# Nanobody edits against a DUF4878 domain-containing protein

The target is a DUF4878 domain-containing protein from Neisseriaceae.

Target sequence: MKKWICLLPLVSLLTACGGEPSNSDIKGALAKTLAAQMNIYSTADQMTGGDTNLSEIAEKIQSNLSVSKAGSCVKADTEGKRFECPISYEIGEYEINGMKVPANTGSTTIVLVRTDSGWAAY

Starting nanobody, numbered sequentially along the chain: QVKLEESGGGLVQAGGSLRLSCAASGSINFNYVFGWFRQAPGKEREFVADINWFFGFTYYADSVKGRFTIYRDNYKNTVYLQMNSLKPEDTAVYYCNARDVATGDNYWGQGTQVTVSS

In silico complex, binder last:
């Protein structure tokens, strides 16, 4: 008897789940926001001599960030590109320059907007 | 929609310490940056420090690096400025600021006086 081999589309299950952003989409959008905000400080720091460890701080935050939906996102437009998402998050404890930064947890609602380059958080 | 109330200012001798508090009320969201500015008599308001509310990273003016520490308490919706090794040139009215980086809206407290005697 020949074995049956099923090929599943790589992306279809996650994108078919109601069109709202996944936890992975939300984490990716937050990482982009973090990078954008750090670029503002990196530009100013380079102009003043560059003595701040901004890239290391960003890497530590990003690798210690956990985020998940705290409930279903609410569609906020007719086109299905804008969602209000309740989230729970943690930025776990990390160390930078020998100093401990304590863990920070909380919950909030963020706006996720689908763009040509993926999801953006507001 | 965000209201800010500063406290903790006062008179202190050079080399001393103070902790300023800024209690925020209203809807604080993911997009806020909180900070401290100060204004001495006859001078323009100048940046002291800020903290990203959600991510927690901080930035300091060169004049206060190593002496001042900004931090937040999400439970109390409060931002603090620990000021150590105070100098007479730190004398100013200190203002808490909240900035929504998505909308550009700015909110200011009414200020708290810090006086450092020589």
């Amino acid at each position: 008897m020949k074995k049956w081999i099923c090929l599943l589309p790589l992306v279809s299950l996650l994108t078919a789940c109601g069109g709202e952003p996944s936890n992975s989409d939300i984490k990716g959008a937050l990482a982009k926001t973090l990078a954008a905000q750090m670029n503002i400080y990196s530009t100013a720091d380079q102009m003043t001599g560059g003595d701040t460890n901004l890239s290391e701080i960003a890497e530590k935050i990003q690798s210690n960030l956990s985020v998940s939906k705290a409930g279903s996102c609410v569609k906020a437009d007719t086109e299905g590109k804008r969602f209000e998402c309740p989230i729970s998050y943690e930025i776990g404890e990390y160390e930078i320059n020998g100093m401990k930064v304590p863990a920070n947890t909380g919950s909030t609602t963020i706006v996720l907007v689908r763009t040509d380059s993926g999801w953006a958080a507001y | 929609q965000v209201k800010l109330e500063e406290s903790g200012g006062g008179l202190v001798q050079a080399g001393g310490s103070l902790r300023l508090s800024c209690a925020a009320s209203g809807s604080i969201n993911f997009n806020y940056v909180f900070g401290w500015f100060r204004q001495a008599p006859g001078k323009e308001r100048e940046f002291v420090a800020d903290i990203n509310w959600f991510f927690g990273f901080t930035y300091y003016a060169d004049s206060v690096k190593g002496r001042f520490t900004i931090y937040r308490d999400n439970y109390k919706n409060t931002v603090y400025l620990q000021m150590n090794s105070l100098k007479p040139e730190d004398t100013a009215v200190y203002y808490c600021n909240a900035r929504d980086v998505a909308t550009g809206d700015n909110y200011w407290g009414q200020g708290t006086q810090v006086t450092v005697s020589s």

All structures and binding outcomes here are computed predictions, not laboratory measurements.

## The aromatic contacts of CDR1 and CDR2

Trial 1 makes the edits N31S/Y59F, and the modelled interface is much less stable than that of the starting design. Originally, binder Asn31 rests against target Tyr122, and binder Tyr59 against target Tyr41. The edits shorten the first side chain and remove the hydroxyl from the second. The variant has no reliable pose, so neither edit can be singled out, and the starting sequence remains the working design.

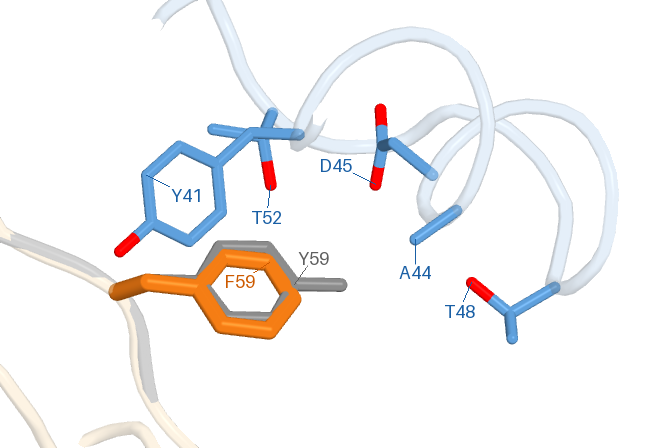
Y59F, laid onto the earlier design's pose, is shown with target Tyr41, Ala44 and Asp45, with the old side chain gray, the new one orange and target residues blue. Throughout, dashed lines are the polar contacts of just the one model drawn; the text counts only contacts that most of the models share.

Trial 2 tests F54L/Y59H, for which the short version is much worse predicted binding. Binder Phe54 lies against target Leu30, Ile87, Tyr89 and Thr108, a mostly nonpolar patch. Leucine offers less surface there, while histidine puts a smaller, more polar ring beside target Tyr41. Either could loosen the fit, but no dependable pose emerges, and both are dropped.

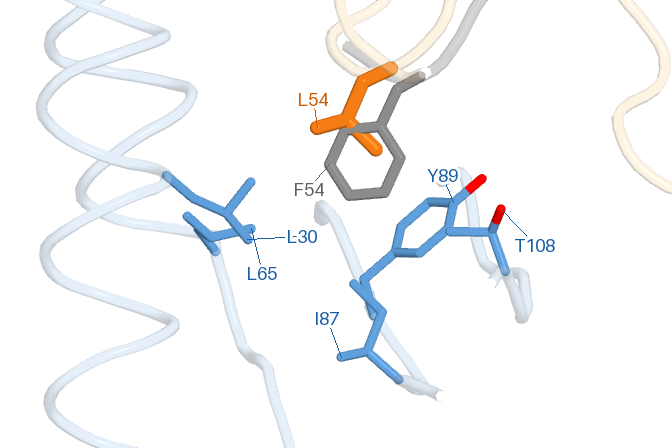
F54L is shown with target Leu30, Ile87, Tyr89 and Thr108.

If the binder takes on F30S/D50G, as in trial 3, its engagement is predicted to be severely impaired. Binder Phe30 covers target Leu30, Thr33, Ile110, Ala121 and Tyr122, and binder Asp50 hydrogen-bonds to target Tyr41. Serine offers little hydrophobic surface, and glycine has no side chain to make that bond. The variant cannot be placed with confidence and is discarded.

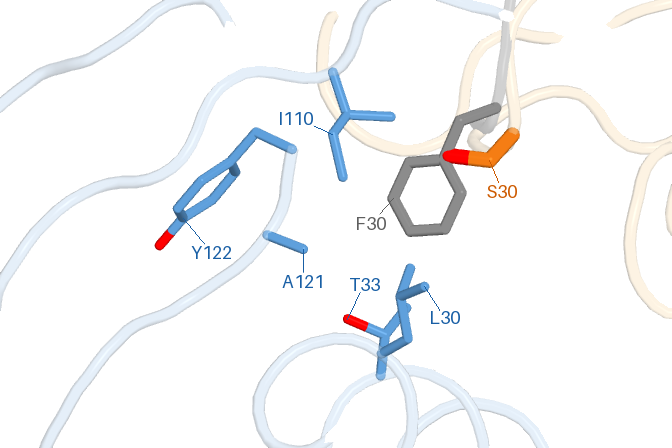
F30S, laid onto the earlier design's pose, is shown with target Leu30, Ile110, Ala121 and Tyr122.

## CDR1 and the surroundings of target Gln37

After F30V/V101S in trial 4, the predicted interface is more stable. Binder Val30 gives up target Thr33 but keeps the rest of the phenylalanine's contacts. In CDR3, Ser101 hydrogen-bonds to target Gln37, which valine only grazed. Binder Asn31 trades its packing on target Tyr122 for a backbone hydrogen bond to target Gln37 and a bond to the backbone of target Ala121, while binder Asn29 takes up the Tyr122 contact. A smaller, still nonpolar residue at position 30 may let the loop settle closer, though Ser101 could equally explain the gain. Both edits enter the working design.

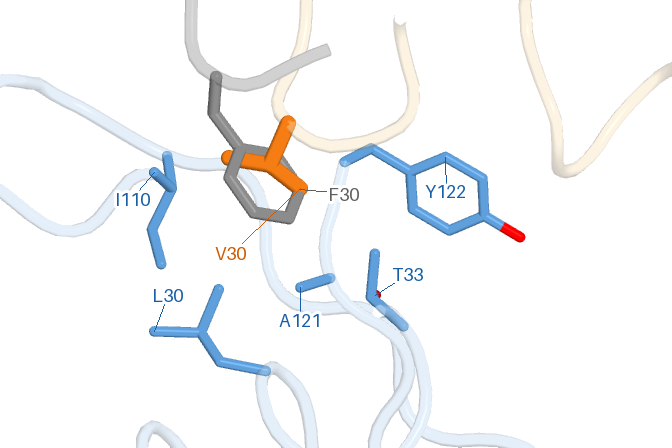
F30V is shown with target Leu30, Thr33, Ile110, Ala121 and Tyr122.

Trial 5 introduces Y32T/V33I, and the likely result is no change in predicted binding. Binder position 32 only skims target Gln37, whether as tyrosine or threonine. Binder Ile33 packs against Gln37 more fully than valine did, and binder Ser101 gains packing there too. These additions bring no clear benefit, so the working design stands.

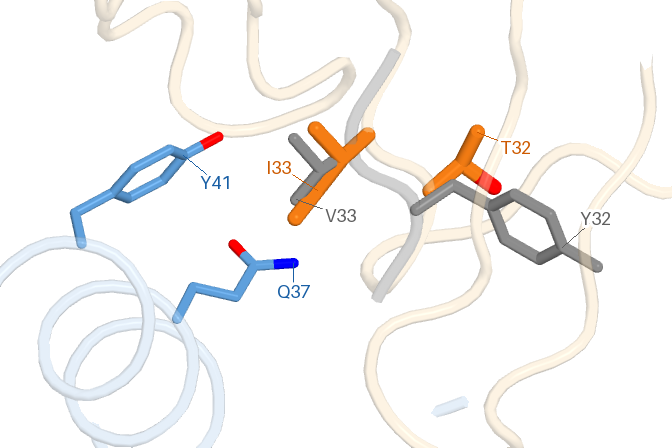
Y32T/V33I is shown with target Gln37 and Tyr41.

With N31F/N52G in trial 6, engagement is expected to be greatly impaired. Phenylalanine lacks the amide with which binder Asn31 can bond to the backbone of target Ala121, and glycine removes the side chain that links binder Asn52 to target Gln37. Losing these polar links is a plausible cause, although no trustworthy pose is available to check it. Neither edit is kept.

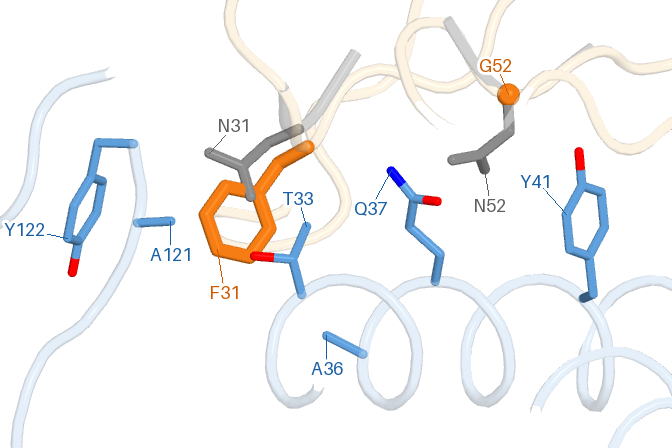
N31F/N52G is shown with target Thr33, Gln37, Tyr41, Ala121 and Tyr122.

The interface after N31Q/Y32L, in trial 7, is modelled as more stable. Binder Gln31 preserves the bonds to target Gln37 and Ala121, adds one to target Thr33, and packs against Thr33 and Tyr122. Binder Leu32 remains peripheral, so the longer reach of glutamine is the likelier, though unproven, explanation. Binder Val30 also gains a backbone bond to target Gln37, and binder Val33 meets target Gln37 and Ile40. The bond from binder Asp50 to target Tyr41 and some CDR2 packing are lost. The pair is carried forward.

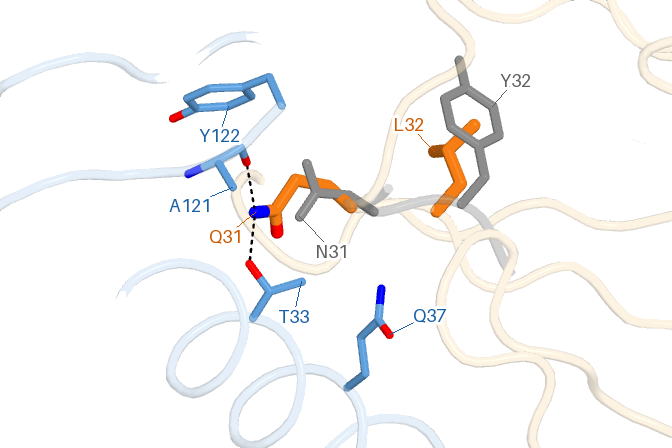
N31Q/Y32L is shown with target Thr33, Gln37, Ala121 and Tyr122.

## The CDR2 rings and the target helices

Trial 8 tests N29G/F57A, which in short leaves predicted binding about the same. Binder Ala57 keeps the backbone bond to target Tyr41 but loses the ring's packing on target Tyr41, Ile57 and Ile61. Binder Gly29 nearly lets go of target Tyr122, and binder Gln31 loses its bonds to target Thr33 and Ala121. Binder Phe55 and Ala102 move against target Ile61 and Tyr122, respectively, which may compensate. The working design is unchanged.

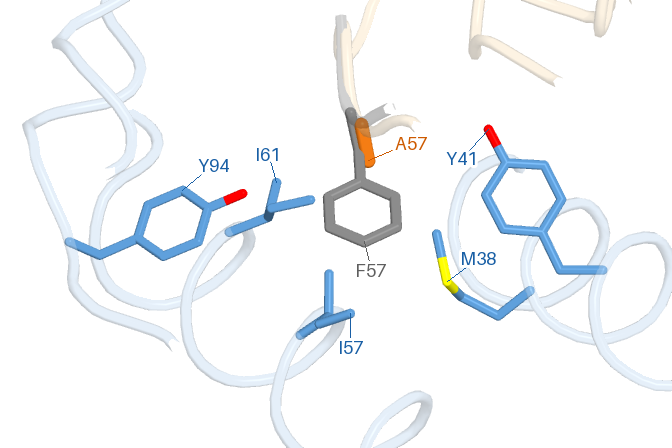
F57A is shown with target Met38, Tyr41, Ile57 and Ile61.

If the binder adopts Y59F/A102G in trial 9, its predicted engagement falls sharply. In the working design, Tyr59 hydrogen-bonds to target Asp45 and packs against target Tyr41, Ala44, Asp45 and Thr52. Binder Phe59, lacking the hydroxyl, merely brushes target Thr48. Binder Gly102 gives up only a faint contact with target Tyr122, though it may also loosen CDR3. Together with trial 1, this suggests that the hydroxyl helps seat the ring, but Y59F is never tested alone. The edits are rejected.

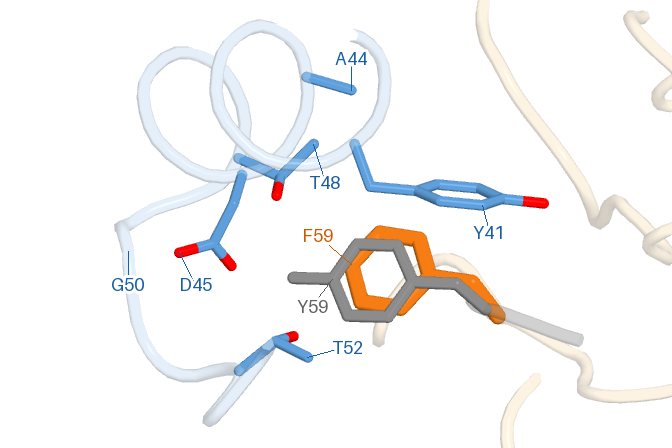
Y59F is shown with target Tyr41, Ala44, Asp45, Thr48 and Thr52.

Following Q31S/F54Y in trial 10, the computed interface is far less stable, with no credible pose. Serine is probably too short to span target Thr33, Ala121 and Tyr122 as binder Gln31 does. Tyrosine at binder position 54 brings a hydroxyl toward target Leu30, Ile87 and Tyr89, where it could be buried without a partner. Either may contribute, and neither is retained.

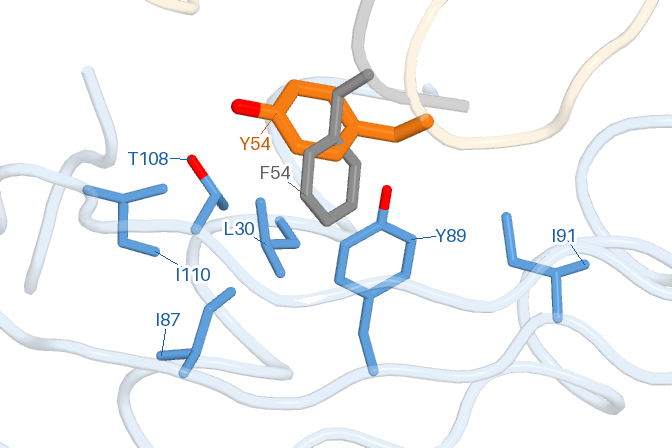
F54Y, laid onto the earlier design's pose, is shown with target Leu30, Ile87, Tyr89 and Ile91.

For F55Y/S101V in trial 11, the forecast is much worse binding. Binder Phe55 packs against target Leu30, Thr33, Leu34 and Ile91. Tyrosine shifts toward target Gln37 and Ile61 and hydrogen-bonds to the backbone of target Leu30 and Leu34. Binder Val101 packs on target Gln37 and Ile40 but cannot make serine's bond to Gln37, and binder Gln31 loses its backbone bond to that residue too. The new bonds to an already hydrogen-bonded helix may be poor compensation. The working design stays as it is.

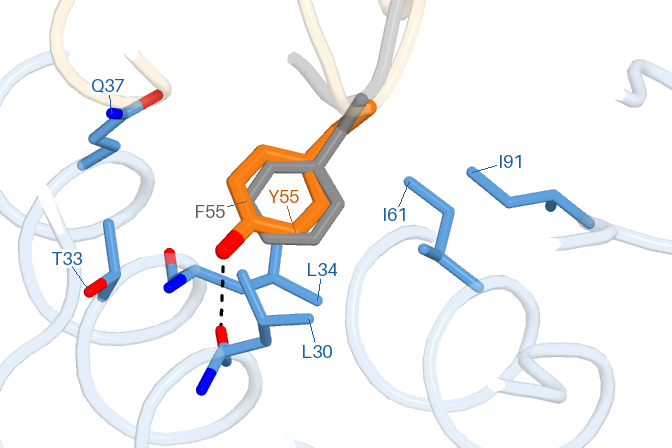
F55Y is shown with target Leu30, Thr33, Leu34, Gln37, Ile61 and Ile91.

## The polar contacts around target Thr33, Gln37 and Tyr41

If the binder reverts through V30F/Q31N, as in trial 12, its engagement is expected to be impaired. Binder Phe30 regains its broad packing, including target Leu30 and Ile110, but loses the backbone bond to target Gln37. Binder Asn31 keeps only packing on target Tyr122, with none of glutamine's hydrogen bonds. Asn31 did bond to the target beside Val30 in trial 4, so the bulky ring may hold the loop out of position. The reversion is not adopted.

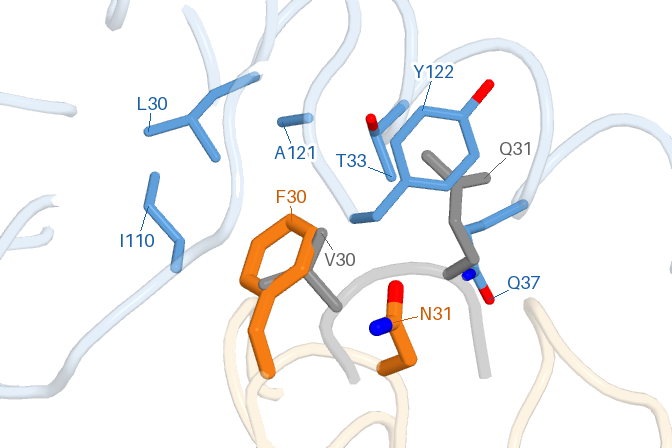
V30F/Q31N is shown with target Leu30, Thr33, Gln37, Ala121 and Tyr122.

The predicted interface after N52G/W53Y, in trial 13, is much less stable, and no pose is convincing. Binder Asn52 hydrogen-bonds to target Gln37 and Tyr41 in the working design, whereas binder Trp53 makes no lasting target contact. Glycine at position 52 also features in trial 6, which points to the missing side chain, although an effect of Tyr53 on loop shape cannot be excluded. Both edits are dropped.

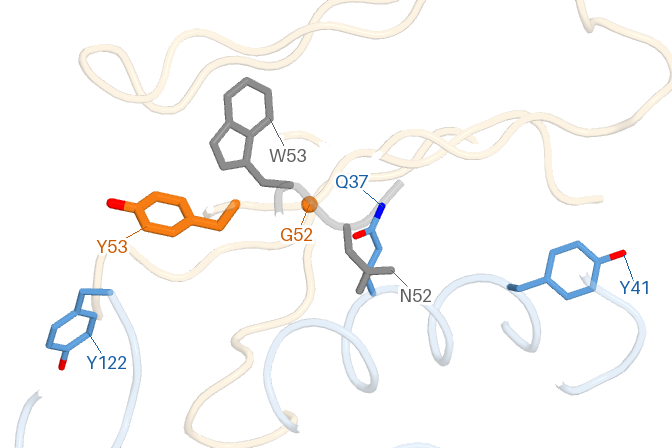
N52G/W53Y is shown with target Gln37, Tyr41 and Tyr122.

Trial 14 tests V33I/N52S, and the short version is better predicted binding. Binder Ser52 keeps the bond to target Gln37 but releases target Tyr41, to which binder Asp50 bonds again. Binder Ile33 packs on target Gln37, giving up valine's contacts with Ile40 and Tyr41. Binder Phe55 exchanges target Ile91 for Ile61, and binder Phe57 regains target Leu34 while losing its backbone bond to Tyr41. Since V33I brings no gain as part of trial 5, the compact serine may matter more, but the backgrounds differ. Both edits join the working design.

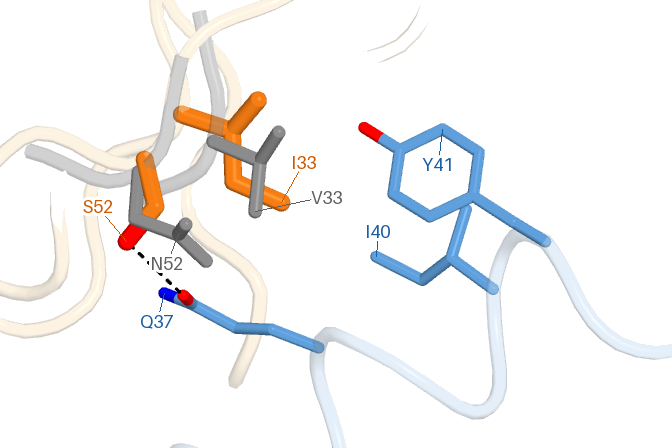
V33I/N52S is shown with target Gln37, Ile40 and Tyr41.

Should the binder take on F57H/A102V, as in trial 15, its modelled engagement is strongly impaired. Binder Phe57 packs against target Leu34, Gln37, Met38, Tyr41 and Ile61. Histidine loses Leu34 and hydrogen-bonds to Gln37, while binder Val102 lightly touches target Ala36 instead of Tyr122. Binder Gln31 also loses its bond to target Thr33. Because alanine is tolerated at position 57 in trial 8, polarity in a nonpolar site is a likelier cause than lost bulk, though Val102 may contribute. The pair is set aside.

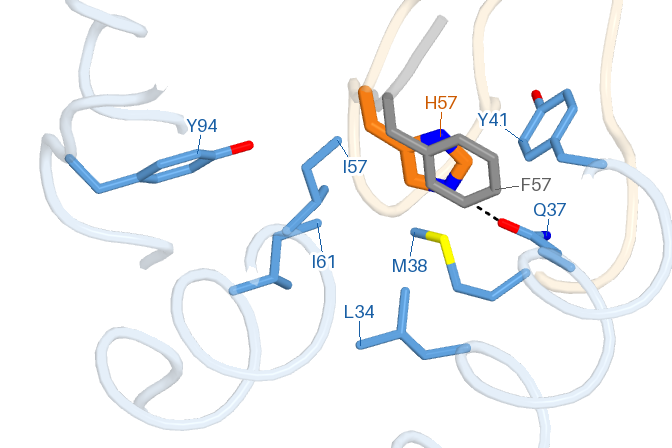
F57H is shown with target Leu34, Gln37, Met38, Tyr41 and Ile61.

With Q31T/L32Q in trial 16, the interface is predicted to be about as stable as before. Binder Thr31 retains only the backbone bond to target Gln37, binder Val30 loses its own, and position 32 remains marginal. Binder Tyr59 gains a bond to the backbone of target Asp45, and binder Ala102 packs on target Tyr122. These gains may offset the losses, but the contacts do not fully explain the tie. The working design keeps Gln31 and Leu32.

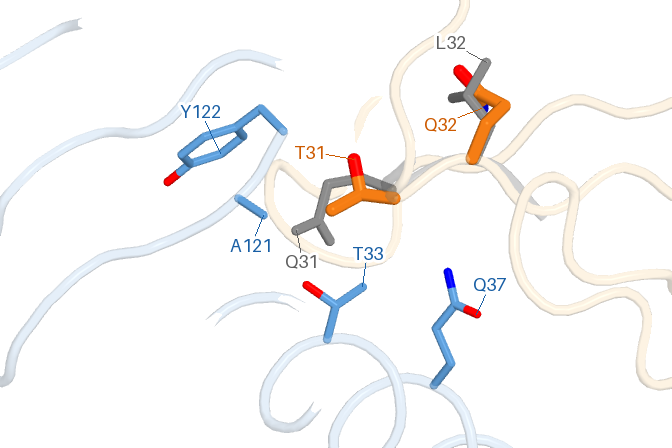
Q31T/L32Q is shown with target Thr33, Gln37, Ala121 and Tyr122.

Trial 17 introduces S52V/F57K, and binding is expected to be far worse. Binder Val52 packs against target Tyr41 but cannot make serine's bond to target Gln37. Binder Lys57 leaves the phenylalanine's site for a salt bridge with target Asp51 and packing on target Ile57, and binder Ile33 loses contact with Gln37. An exposed salt bridge probably repays little of these losses. Neither edit is kept.

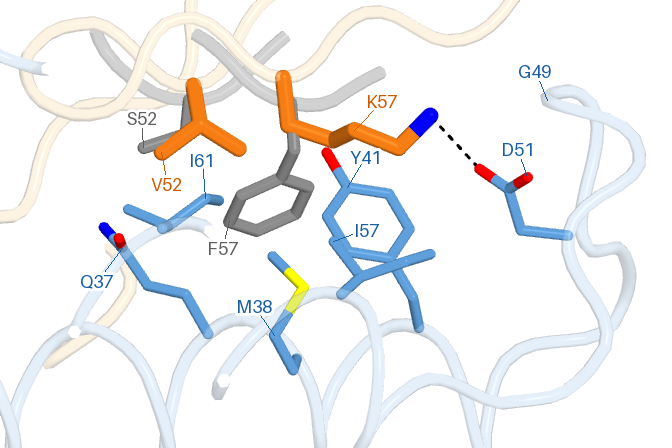
S52V/F57K is shown with target Gln37, Met38, Tyr41, Asp51 and Ile57.

## The interface as a whole

The best design is that of trial 14, carrying F30V/N31Q/Y32L/V33I/N52S/V101S. It has a confidently modelled interface and is predicted to bind far better than the starting nanobody.

Final sequence: QVKLEESGGGLVQAGGSLRLSCAASGSINVQLIFGWFRQAPGKEREFVADISWFFGFTYYADSVKGRFTIYRDNYKNTVYLQMNSLKPEDTAVYYCNARDSATGDNYWGQGTQVTVSS

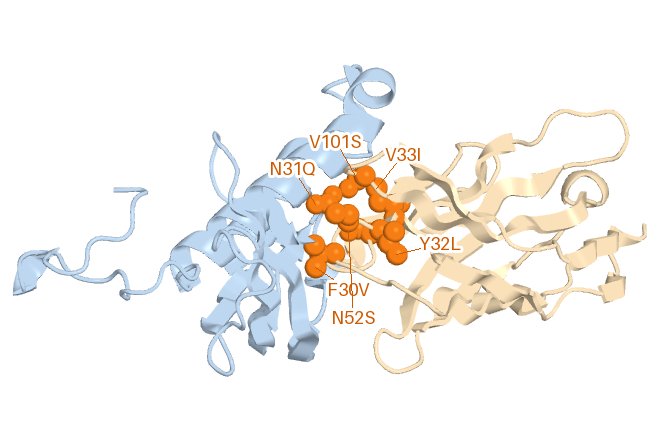
The final complex is shown with the target pale blue, the binder pale orange and the side chains that differ from the start as orange spheres.

The predictions favor a binder that surrounds target Gln37 with hydrogen-bonding groups, here the small serines at binder positions 52 and 101 and the backbone of positions 30 and 31. Position 30 suits a compact nonpolar residue such as valine. Glutamine at 31 reaches target Thr33, Ala121 and Tyr122, although a threonine variant fares similarly. Position 32 tolerates varied side chains.

The favored nonpolar contacts come from binder Phe54, against target Leu30, Ile87 and Tyr89, and from binder Phe55 and Phe57, along target Leu34, Met38 and Ile61. Position 57 can also accept alanine. Binder Asp50 and Tyr59 flank target Tyr41 and appear worth keeping.

Since every trial pairs edits, the cautions for single positions are inferences. The predictions disfavor polar or charged groups at binder positions 54, 55 and 57, leucine at 54, glycine or valine at 52, and replacement of Tyr59. They also disfavor serine or phenylalanine at 30 or 31, and valine at 101.